Reshaping a minibinder against an SCP2 domain-containing protein

A phenylalanine on a strand of the target, an SCP2 domain-containing protein, offered an aromatic landmark beside helices bearing valine, leucine and methionine. A 63-residue minibinder with three helices lay across this site. Every structure and binding outcome here was computed, and none came from an experiment.

Target sequence: MVVFFSDAYFVELASRLQRDPDWVKGAAKVTARLMMTVTDRSEAHLLDVQGGIVSARAARPDEPADFKFEGPYEQWARLGKERKDLNSLVLQGKIKFRGSLSKLMPLQSVLVRVEAVARSIPADY

Starting binder: NSEEEDELTNELYKLYLKIKMYGDKKALDEMKKLIKESEDEDFNDEMIERAEKIFKKKQEEKQ

Co-folded model of the target and the binder:
């Protein structure tokens, strides 16, 4: 088990994505930088995808990224604890999106795959 | 400016998601085109109104 939304959590996510056959097939041509920020703690993590190769690191919230999702810790935790999906929290105004919409729209299935793999990680909330 | 653009982008994304939930392919294609235009031009309230019209037209067609 890892602490939810910790450095170790995102390193495990990147590792699991690299081993996921659906990711390897579906994301092979994807190059995008995805940032997720816990706004009440000023903590951010960058998931850097380069031709489907995923790496993860802590980041400052003001670093550049193609997609930025921002919200308080409790909203992020709902993804695992309540099995909420990210887009439903965006629709509810609980997590905000910033960045390139034109790049994000064709990557919806890729985003869904990241969420699915992230849910497979046993985590402490 | 930058904060206003971020808020308009977030509102545009929410409208895109609502249209996608209805599954209307024509409305979704119109919304995708509008989003690409918004990134090539200065973002403004008129683009949000156009997005809202796409969504409302879909709702009226269901009645």
């Amino acid at each position: 088990m890892v602490v939810f939304f910790s450095d170790a959590y995102f390193v495990e996510l990147a590792s699991r994505l690299q081993r996921d056959p659906d990711w390897v097939k579906g994301a092979a041509k994807v190059t995008a930088r995805l940032m997720m920020t816990v706004t009440d703690r000023s903590e951010a993590h960058l998931l850097d995808v380069q031709g489907g190769i995923v790496s993860a690191r802590a980041a400052r919230p003001d670093e550049p990224a193609d997609f930025k999702f921002e919200g308080p810790y409790e909203q992020w935790a709902r993804l695992g604890k309540e099995r909420k999906d990210l887009n439903s929290l965006v629709l509810q105004g609980k997590i905000k999106f910033r960045g390139s919409l034109s790049k994000l729209m064709p990557l919806q299935s890729v985003l869904v795959r990241v969420e699915a793999v992230a849910r497979s990680i046993p985590a402490d909330y | 400016n930058s904060e206003e653009e971020d808020e308009l982008t977030n509102e545009l994304y929410k409208l895109y998601l609502k249209i996608k939930m209805y599954g209307d392919k024509k409305a979704l294609d119109e919304m995708k085109k509008l989003i690409k235009e918004s990134e090539d031009e200065d973002f403004n309230d008129e683009m949000i109104e156009r997005a809202e019209k796409i969504f409302k037209k879909k709702q009226e067609e269901k009645q």

Below, residues numbered 69 or higher belong to the target, and all others to the binder. At each step a script mutated the working design, meaning the best so far, and the variant was compared with it.

The first step was M31F, in the binder's second helix, where methionine had no steady hold on the target. By the model's reckoning, the variant was a far stronger binder, and it became the working design. F31 packed against target M105, probably because a rigid ring offered that flexible, nonpolar side chain a firm surface. The interface also shifted: binder Y22 reached L91 and M47 reached L101, while K32 and I35 lost contacts.

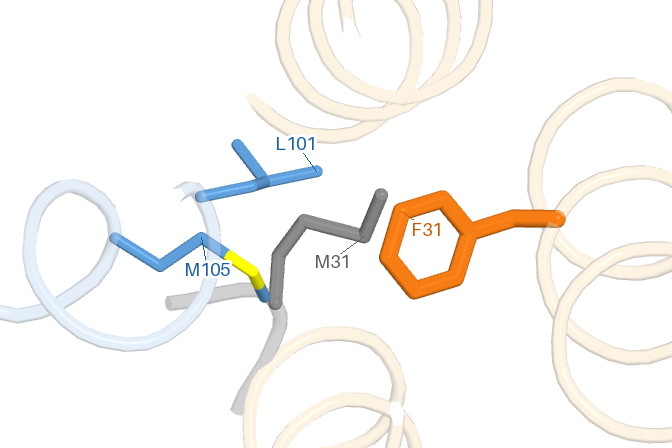
M31F near target L101 and M105, with the old binder laid onto the new pose, the old side chain gray, the new one orange and target residues blue. The close-ups each come from a single predicted structure, whose polar contacts are dashed; the text follows the consensus of the predictions, so the two can differ.

Next came E7I/L12F/K14L/A51V. Binder E7 had formed a salt bridge with target K96, L12 touched L101, K14 lay against V90 and L91, and A51 grazed M105. Predicted affinity was much lower. The salt bridge vanished, while the other mutated positions kept their partners. F31 moved from M105 to L101, so the bulkier side chains may have disturbed the packing.

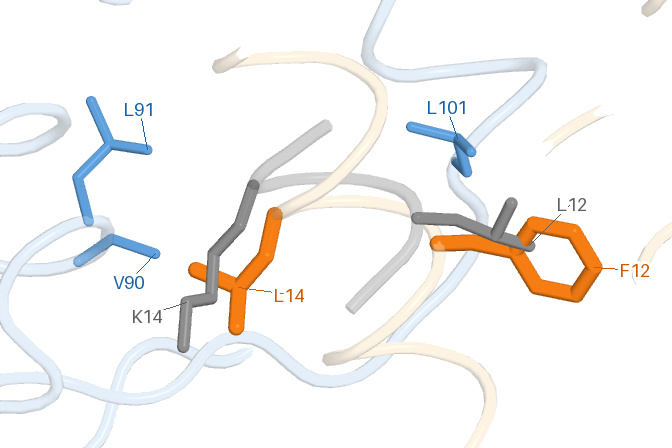
K14L and L12F with target V90, L91 and L101.

Y16F removed the hydroxyl from a first-helix ring resting on target M105 and Q108. Computed binding moved in neither direction, and the mutation was set aside. F16 kept both partners, suggesting that the ring supplied the useful contact. Nearby, binder Y13 lost its hydrogen bonds to N87 and Q108 and gained packing on F69.

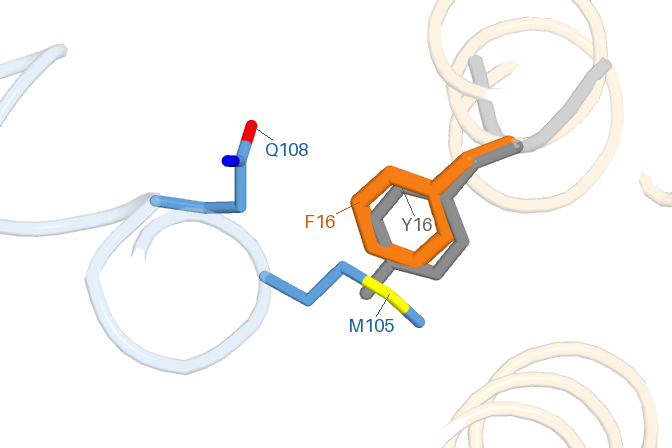
Y16F with target M105 and Q108.

N10F/Y16F/E41D/K62L followed. Binder N10 had touched target K96 and hydrogen-bonded to the backbone of F97, Y16 lay on M105 and Q108, and E41 and K62 had no steady partners. The model judged this variant a stronger binder, and all four mutations entered the working design. F10 packed on V90, K96 and F97, trading a hydrogen bond for broader nonpolar contact. That was the likeliest source of the gain, since Y16F alone had been neutral and D41 and L62 stayed unengaged, but N10F was not isolated. The E7 salt bridge and Y13's hydrogen bonds were lost, so they appeared dispensable.

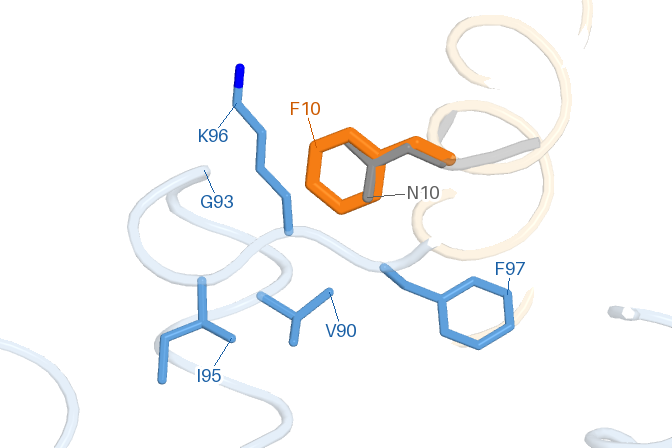
N10F with target V90, G93, I95, K96 and F97.

M21V shortened a first-helix side chain that touched target N87 and L91. Affinity was predicted to be about the same, and M21 stayed. Valine only brushed N87, which suggested that methionine's extra reach contributed little.

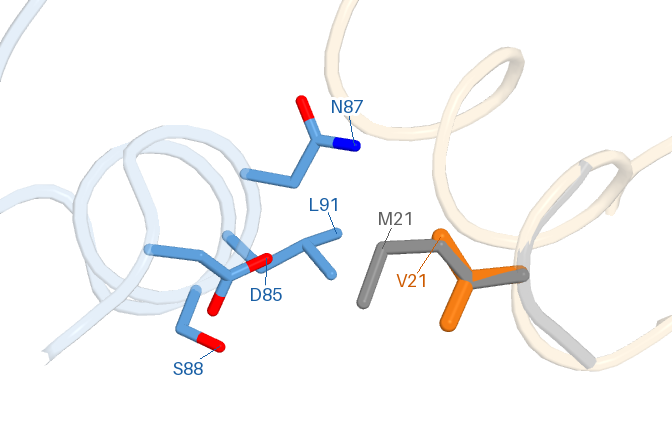
M21V with target D85, N87, S88 and L91.

Y13D/K20F/M21E/Y22Q altered the first helix more widely. Binder Y13 had nestled among target F69, V90, F97, L101 and L104, while K20 touched Q108, M21 touched N87 and L91, and Y22 touched L91. Predicted binding fell steeply, and the model could not place the variant reliably. Putting a charged aspartate into Y13's hydrophobic pocket was a plausible cause, as burying a charge means stripping away its water.

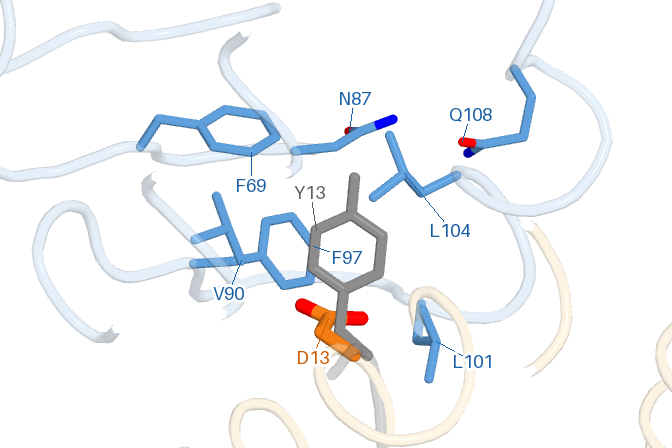
Y13D, with the variant laid onto the earlier pose, among target F69, V90, F97, L101 and L104.

In F10Y/Y13N/L17F/K20F, the original residues were F10 on the target's strand, Y13 in the pocket, L17 against N87, V90 and L91, and K20 on Q108. The variant was modelled as a far weaker binder, with no dependable pose. Asparagine, though uncharged, was probably too small and polar to replace Y13, and the added rings may have crowded their neighbors.

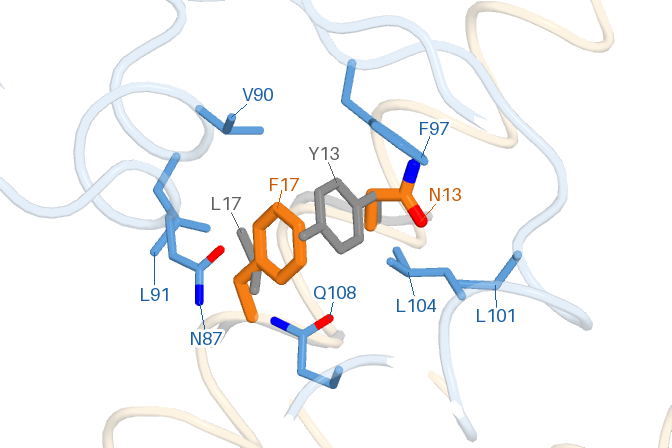
L17F and Y13N with target N87, V90, L91, F97 and L104.

The next step, F16R/L17Y/K20F/F31L, replaced both binder rings on target M105, along with L17 beside V90 and L91 and K20 beside Q108. Expected affinity was far lower, and the binder's position became uncertain. Losing the aromatic cover over M105 could explain this, as could forcing tyrosine into leucine's space.

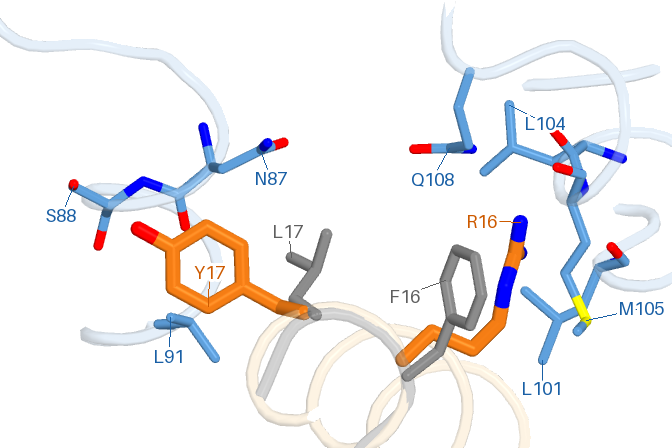
L17Y and F16R, with the variant laid onto the earlier pose, near target N87, L91, M105 and Q108.

T9N/F10A/L12V/A51D changed binder T9 on target F97, F10 on V90, K96 and F97, L12 on L101, and A51 at the fringe of M105. Computed binding went sharply downward. N9 hydrogen-bonded to the backbone of G99, V12 still touched L101, and D51 skimmed M105, but A10 scarcely reached F97. The new polar contact seemingly could not repay the missing ring, although a charge near M105 may also have hurt.

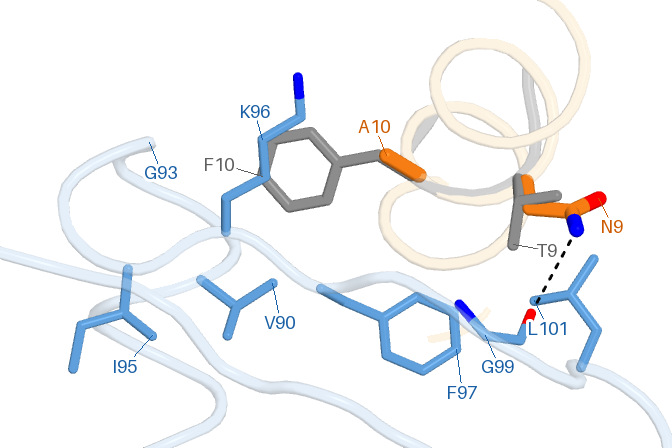
F10A and T9N with target V90, K96, F97, G99 and L101.

K14Q replaced a first-helix lysine lying along target V90 and L91. By the model's estimate, the variant bound about as well as the working design, which kept K14. Glutamine preserved the packing and added hydrogen bonds to the backbone of both residues. Such bonds often merely replace bonds to water, which may explain the tie.

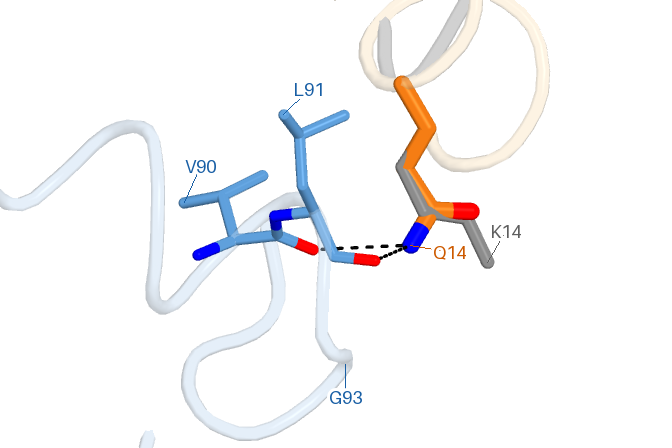
K14Q with target V90, L91 and G93.

N1S changed the binder's amino-terminal residue, which had no lasting contact with the target. Predicted affinity was essentially unchanged, and the mutation was not kept. Serine made no steady contact either, consistent with a position outside the interface.

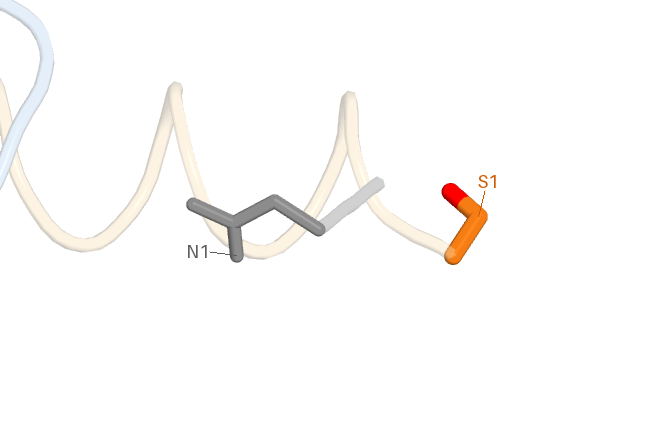
N1S, with the old binder laid onto the new pose and no target residue close enough to draw.

Y13R/L17M/K20R/Y22N involved the pocket tyrosine, L17 on target N87, V90 and L91, K20 on Q108, and Y22 on L91. Modelled binding dropped heavily, and no trustworthy pose emerged. Arginine had length to spare, but its charged tip was probably ill suited to the nonpolar pocket.

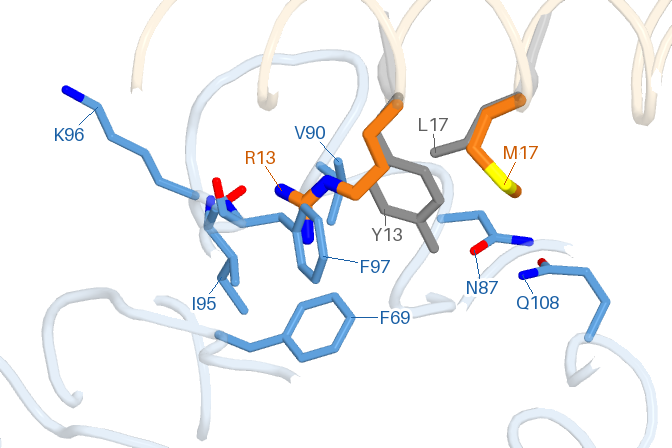
Y13R and L17M, with the variant laid onto the earlier pose, near target F69, N87, V90 and F97.

Y13G, on its own, removed the side chain that sat among target F69, V90, F97, L101 and L104. The model rated the variant a much weaker binder and could not settle on its placement. This isolated the importance of Y13. Glycine presumably left the pocket empty, and may also have loosened the helix.

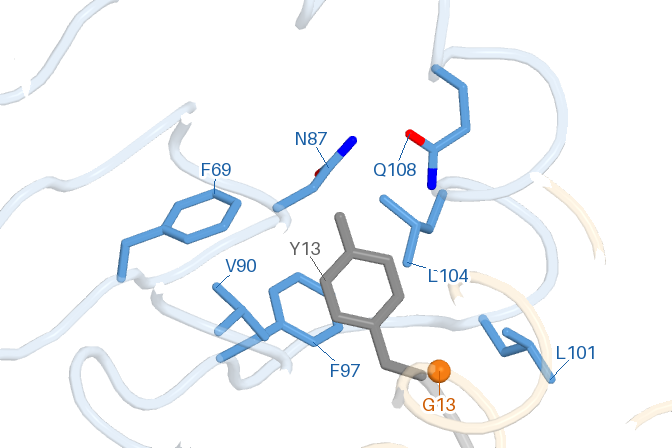
Y13G with target F69, V90, F97, L101 and L104.

F16Y/K18V/F31V/A51V came next. Binder F16 had touched target M105 and Q108, K18 touched L91, F31 packed on M105, and A51 lay just within its reach. Affinity was computed to be much lower. Y16 kept its partners, but V18 only grazed L91, and neither V31 nor V51 held the target. Since tyrosine and phenylalanine had been interchangeable at 16, suspicion fell mainly on the loss of F31.

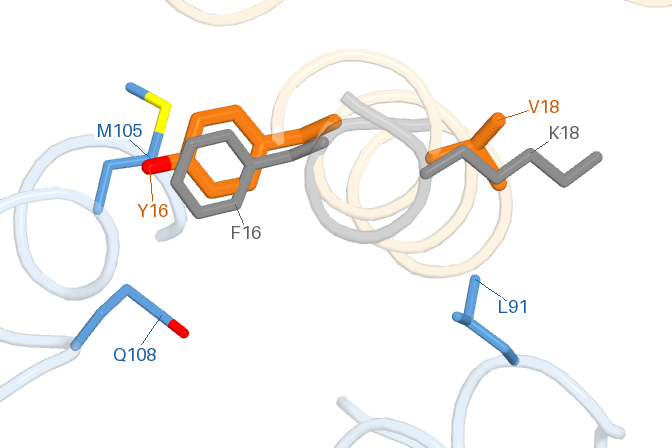
F16Y and K18V with target L91, M105 and Q108.

F16A trimmed the ring on target M105 and Q108 to a methyl group. Predicted binding declined steeply. Alanine hardly reached M105, and binder D42, in a loop, lost hydrogen bonds to S100 and S102. The ring seemed to matter both for its own packing and for seating the rest of the binder.

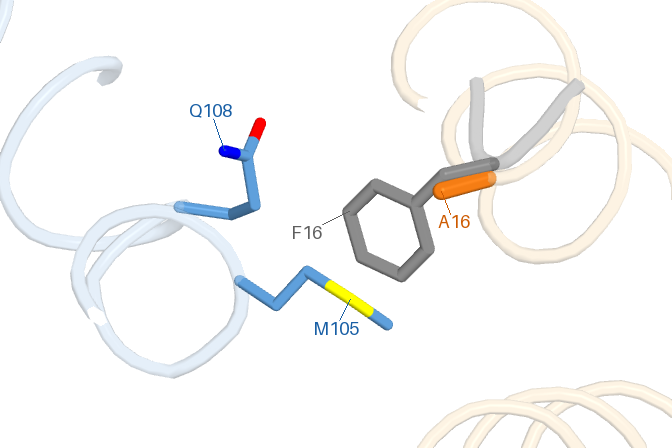
F16A with target M105 and Q108.

In K20I/I35V/R50F/E60K, binder K20 had touched target Q108, and R50, on the third helix, had lain on M105 and P106. I35 and E60 had no steady contacts. The variant was reckoned to bind about equally well and was not adopted. I20 and F50 kept the same partners, while V35 and K60 remained unengaged. Nonpolar side chains apparently did no more here than the carbon stems of lysine and arginine.

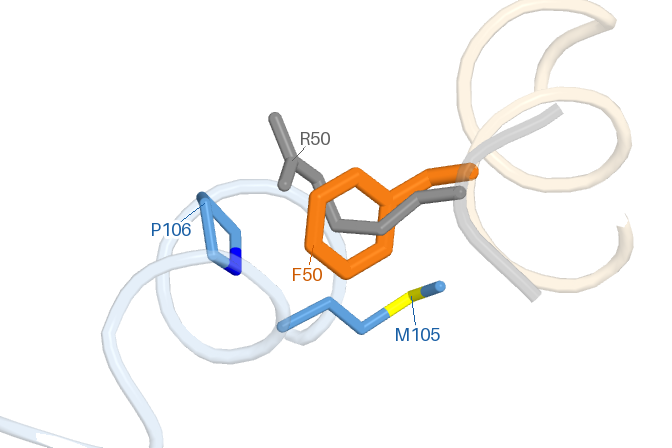
R50F with target M105 and P106.

F10M/L12M/L17M/D42E changed F10 on the target's strand, L12 on L101, L17 on N87, V90 and L91, and D42, which hydrogen-bonded to S100, S102 and the backbone of L101 and S102. Expected affinity was far lower. M10 retained its partners, but M12 nearly lost L101, M17 lost V90, and E42 kept the serine side-chain bonds without the backbone ones. Several conservative changes may have added up to a looser fit.

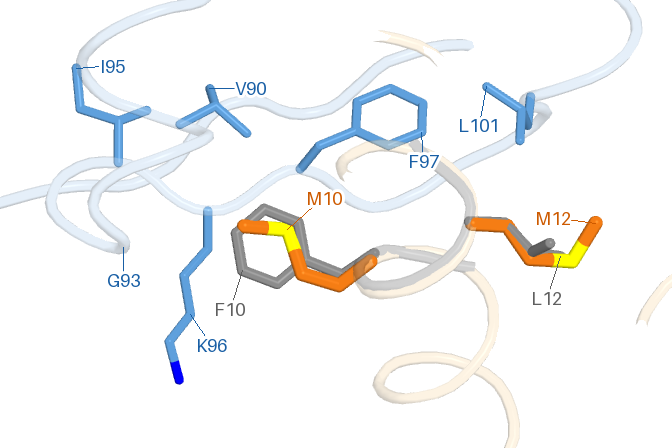
F10M and L12M with target V90, K96, F97 and L101.

F16W/L17R/Y22L/A51G altered binder F16 on target M105 and Q108, L17 on N87, V90 and L91, Y22 on L91, and A51 near M105. Computed binding fell a long way, leaving no credible pose. Arginine against a nonpolar patch, an oversized tryptophan or a helix-weakening glycine could each have contributed.

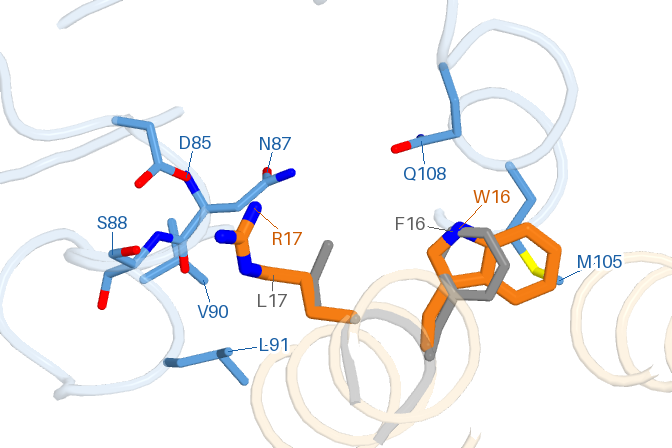
F16W and L17R, with the variant laid onto the earlier pose, near target N87, V90, L91, M105 and Q108.

F10L/L12I/Y13F/L17T changed the first-helix residues on the target's strand, on L101, in the pocket and over V90 and L91, respectively. The model found the variant a far weaker binder. L10 touched only F97, and I12 shifted to L104. F13 left F69 and L101 and reached N87, Q108 and L111, while T17 hydrogen-bonded to N87 but lost V90. Binder D6 also lost its salt bridge with R98. The helix had apparently slipped, so this did not show that Y13's hydroxyl was needed.

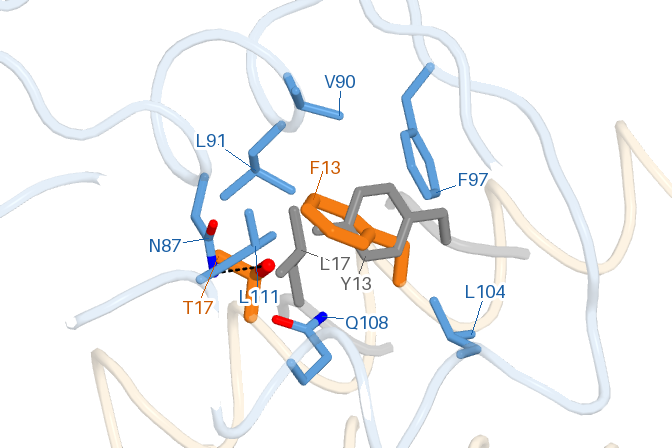
Y13F and L17T with target N87, V90, L91, F97, L104, Q108 and L111.

The best design overall was the one from the fourth step, carrying N10F/Y16F/M31F/E41D/K62L. It was predicted to bind far better than the starting design, with a confidently modelled interface.

Final binder: NSEEEDELTFELYKLFLKIKMYGDKKALDEFKKLIKESEDDDFNDEMIERAEKIFKKKQEELQ

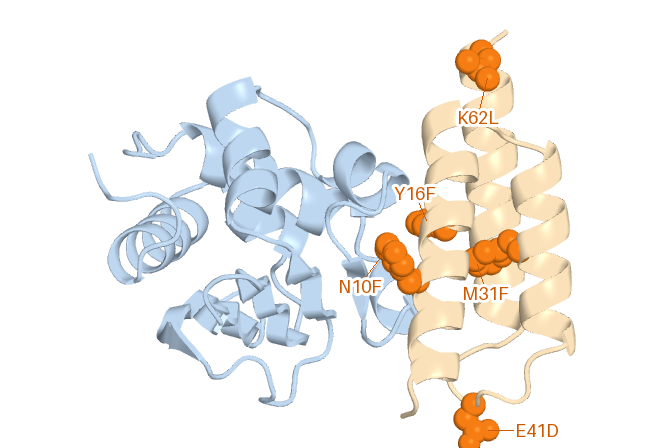
The final complex, with the target pale blue, the binder pale orange and side chains that differ from the start as orange spheres.

For this target, the predictions favored a binder with aromatic rings on the nonpolar patches. Single mutations gave the firmest support: Y13 in the pocket of target F69, V90, F97, L101 and L104, phenylalanine or tyrosine at 16 over M105 and Q108, and F31 on M105. Combined mutations pointed less directly to F10 on the strand, leucines at 12 and 17, and a short aspartate at 42 to meet the backbone of L101 and S102. Binder positions 1, 14, 20, 21 and 50 tolerated some change without predicted gain. The predictions argued against shrinking the rings, placing charged or small polar residues at 13, and giving up close packing for extra hydrogen bonds.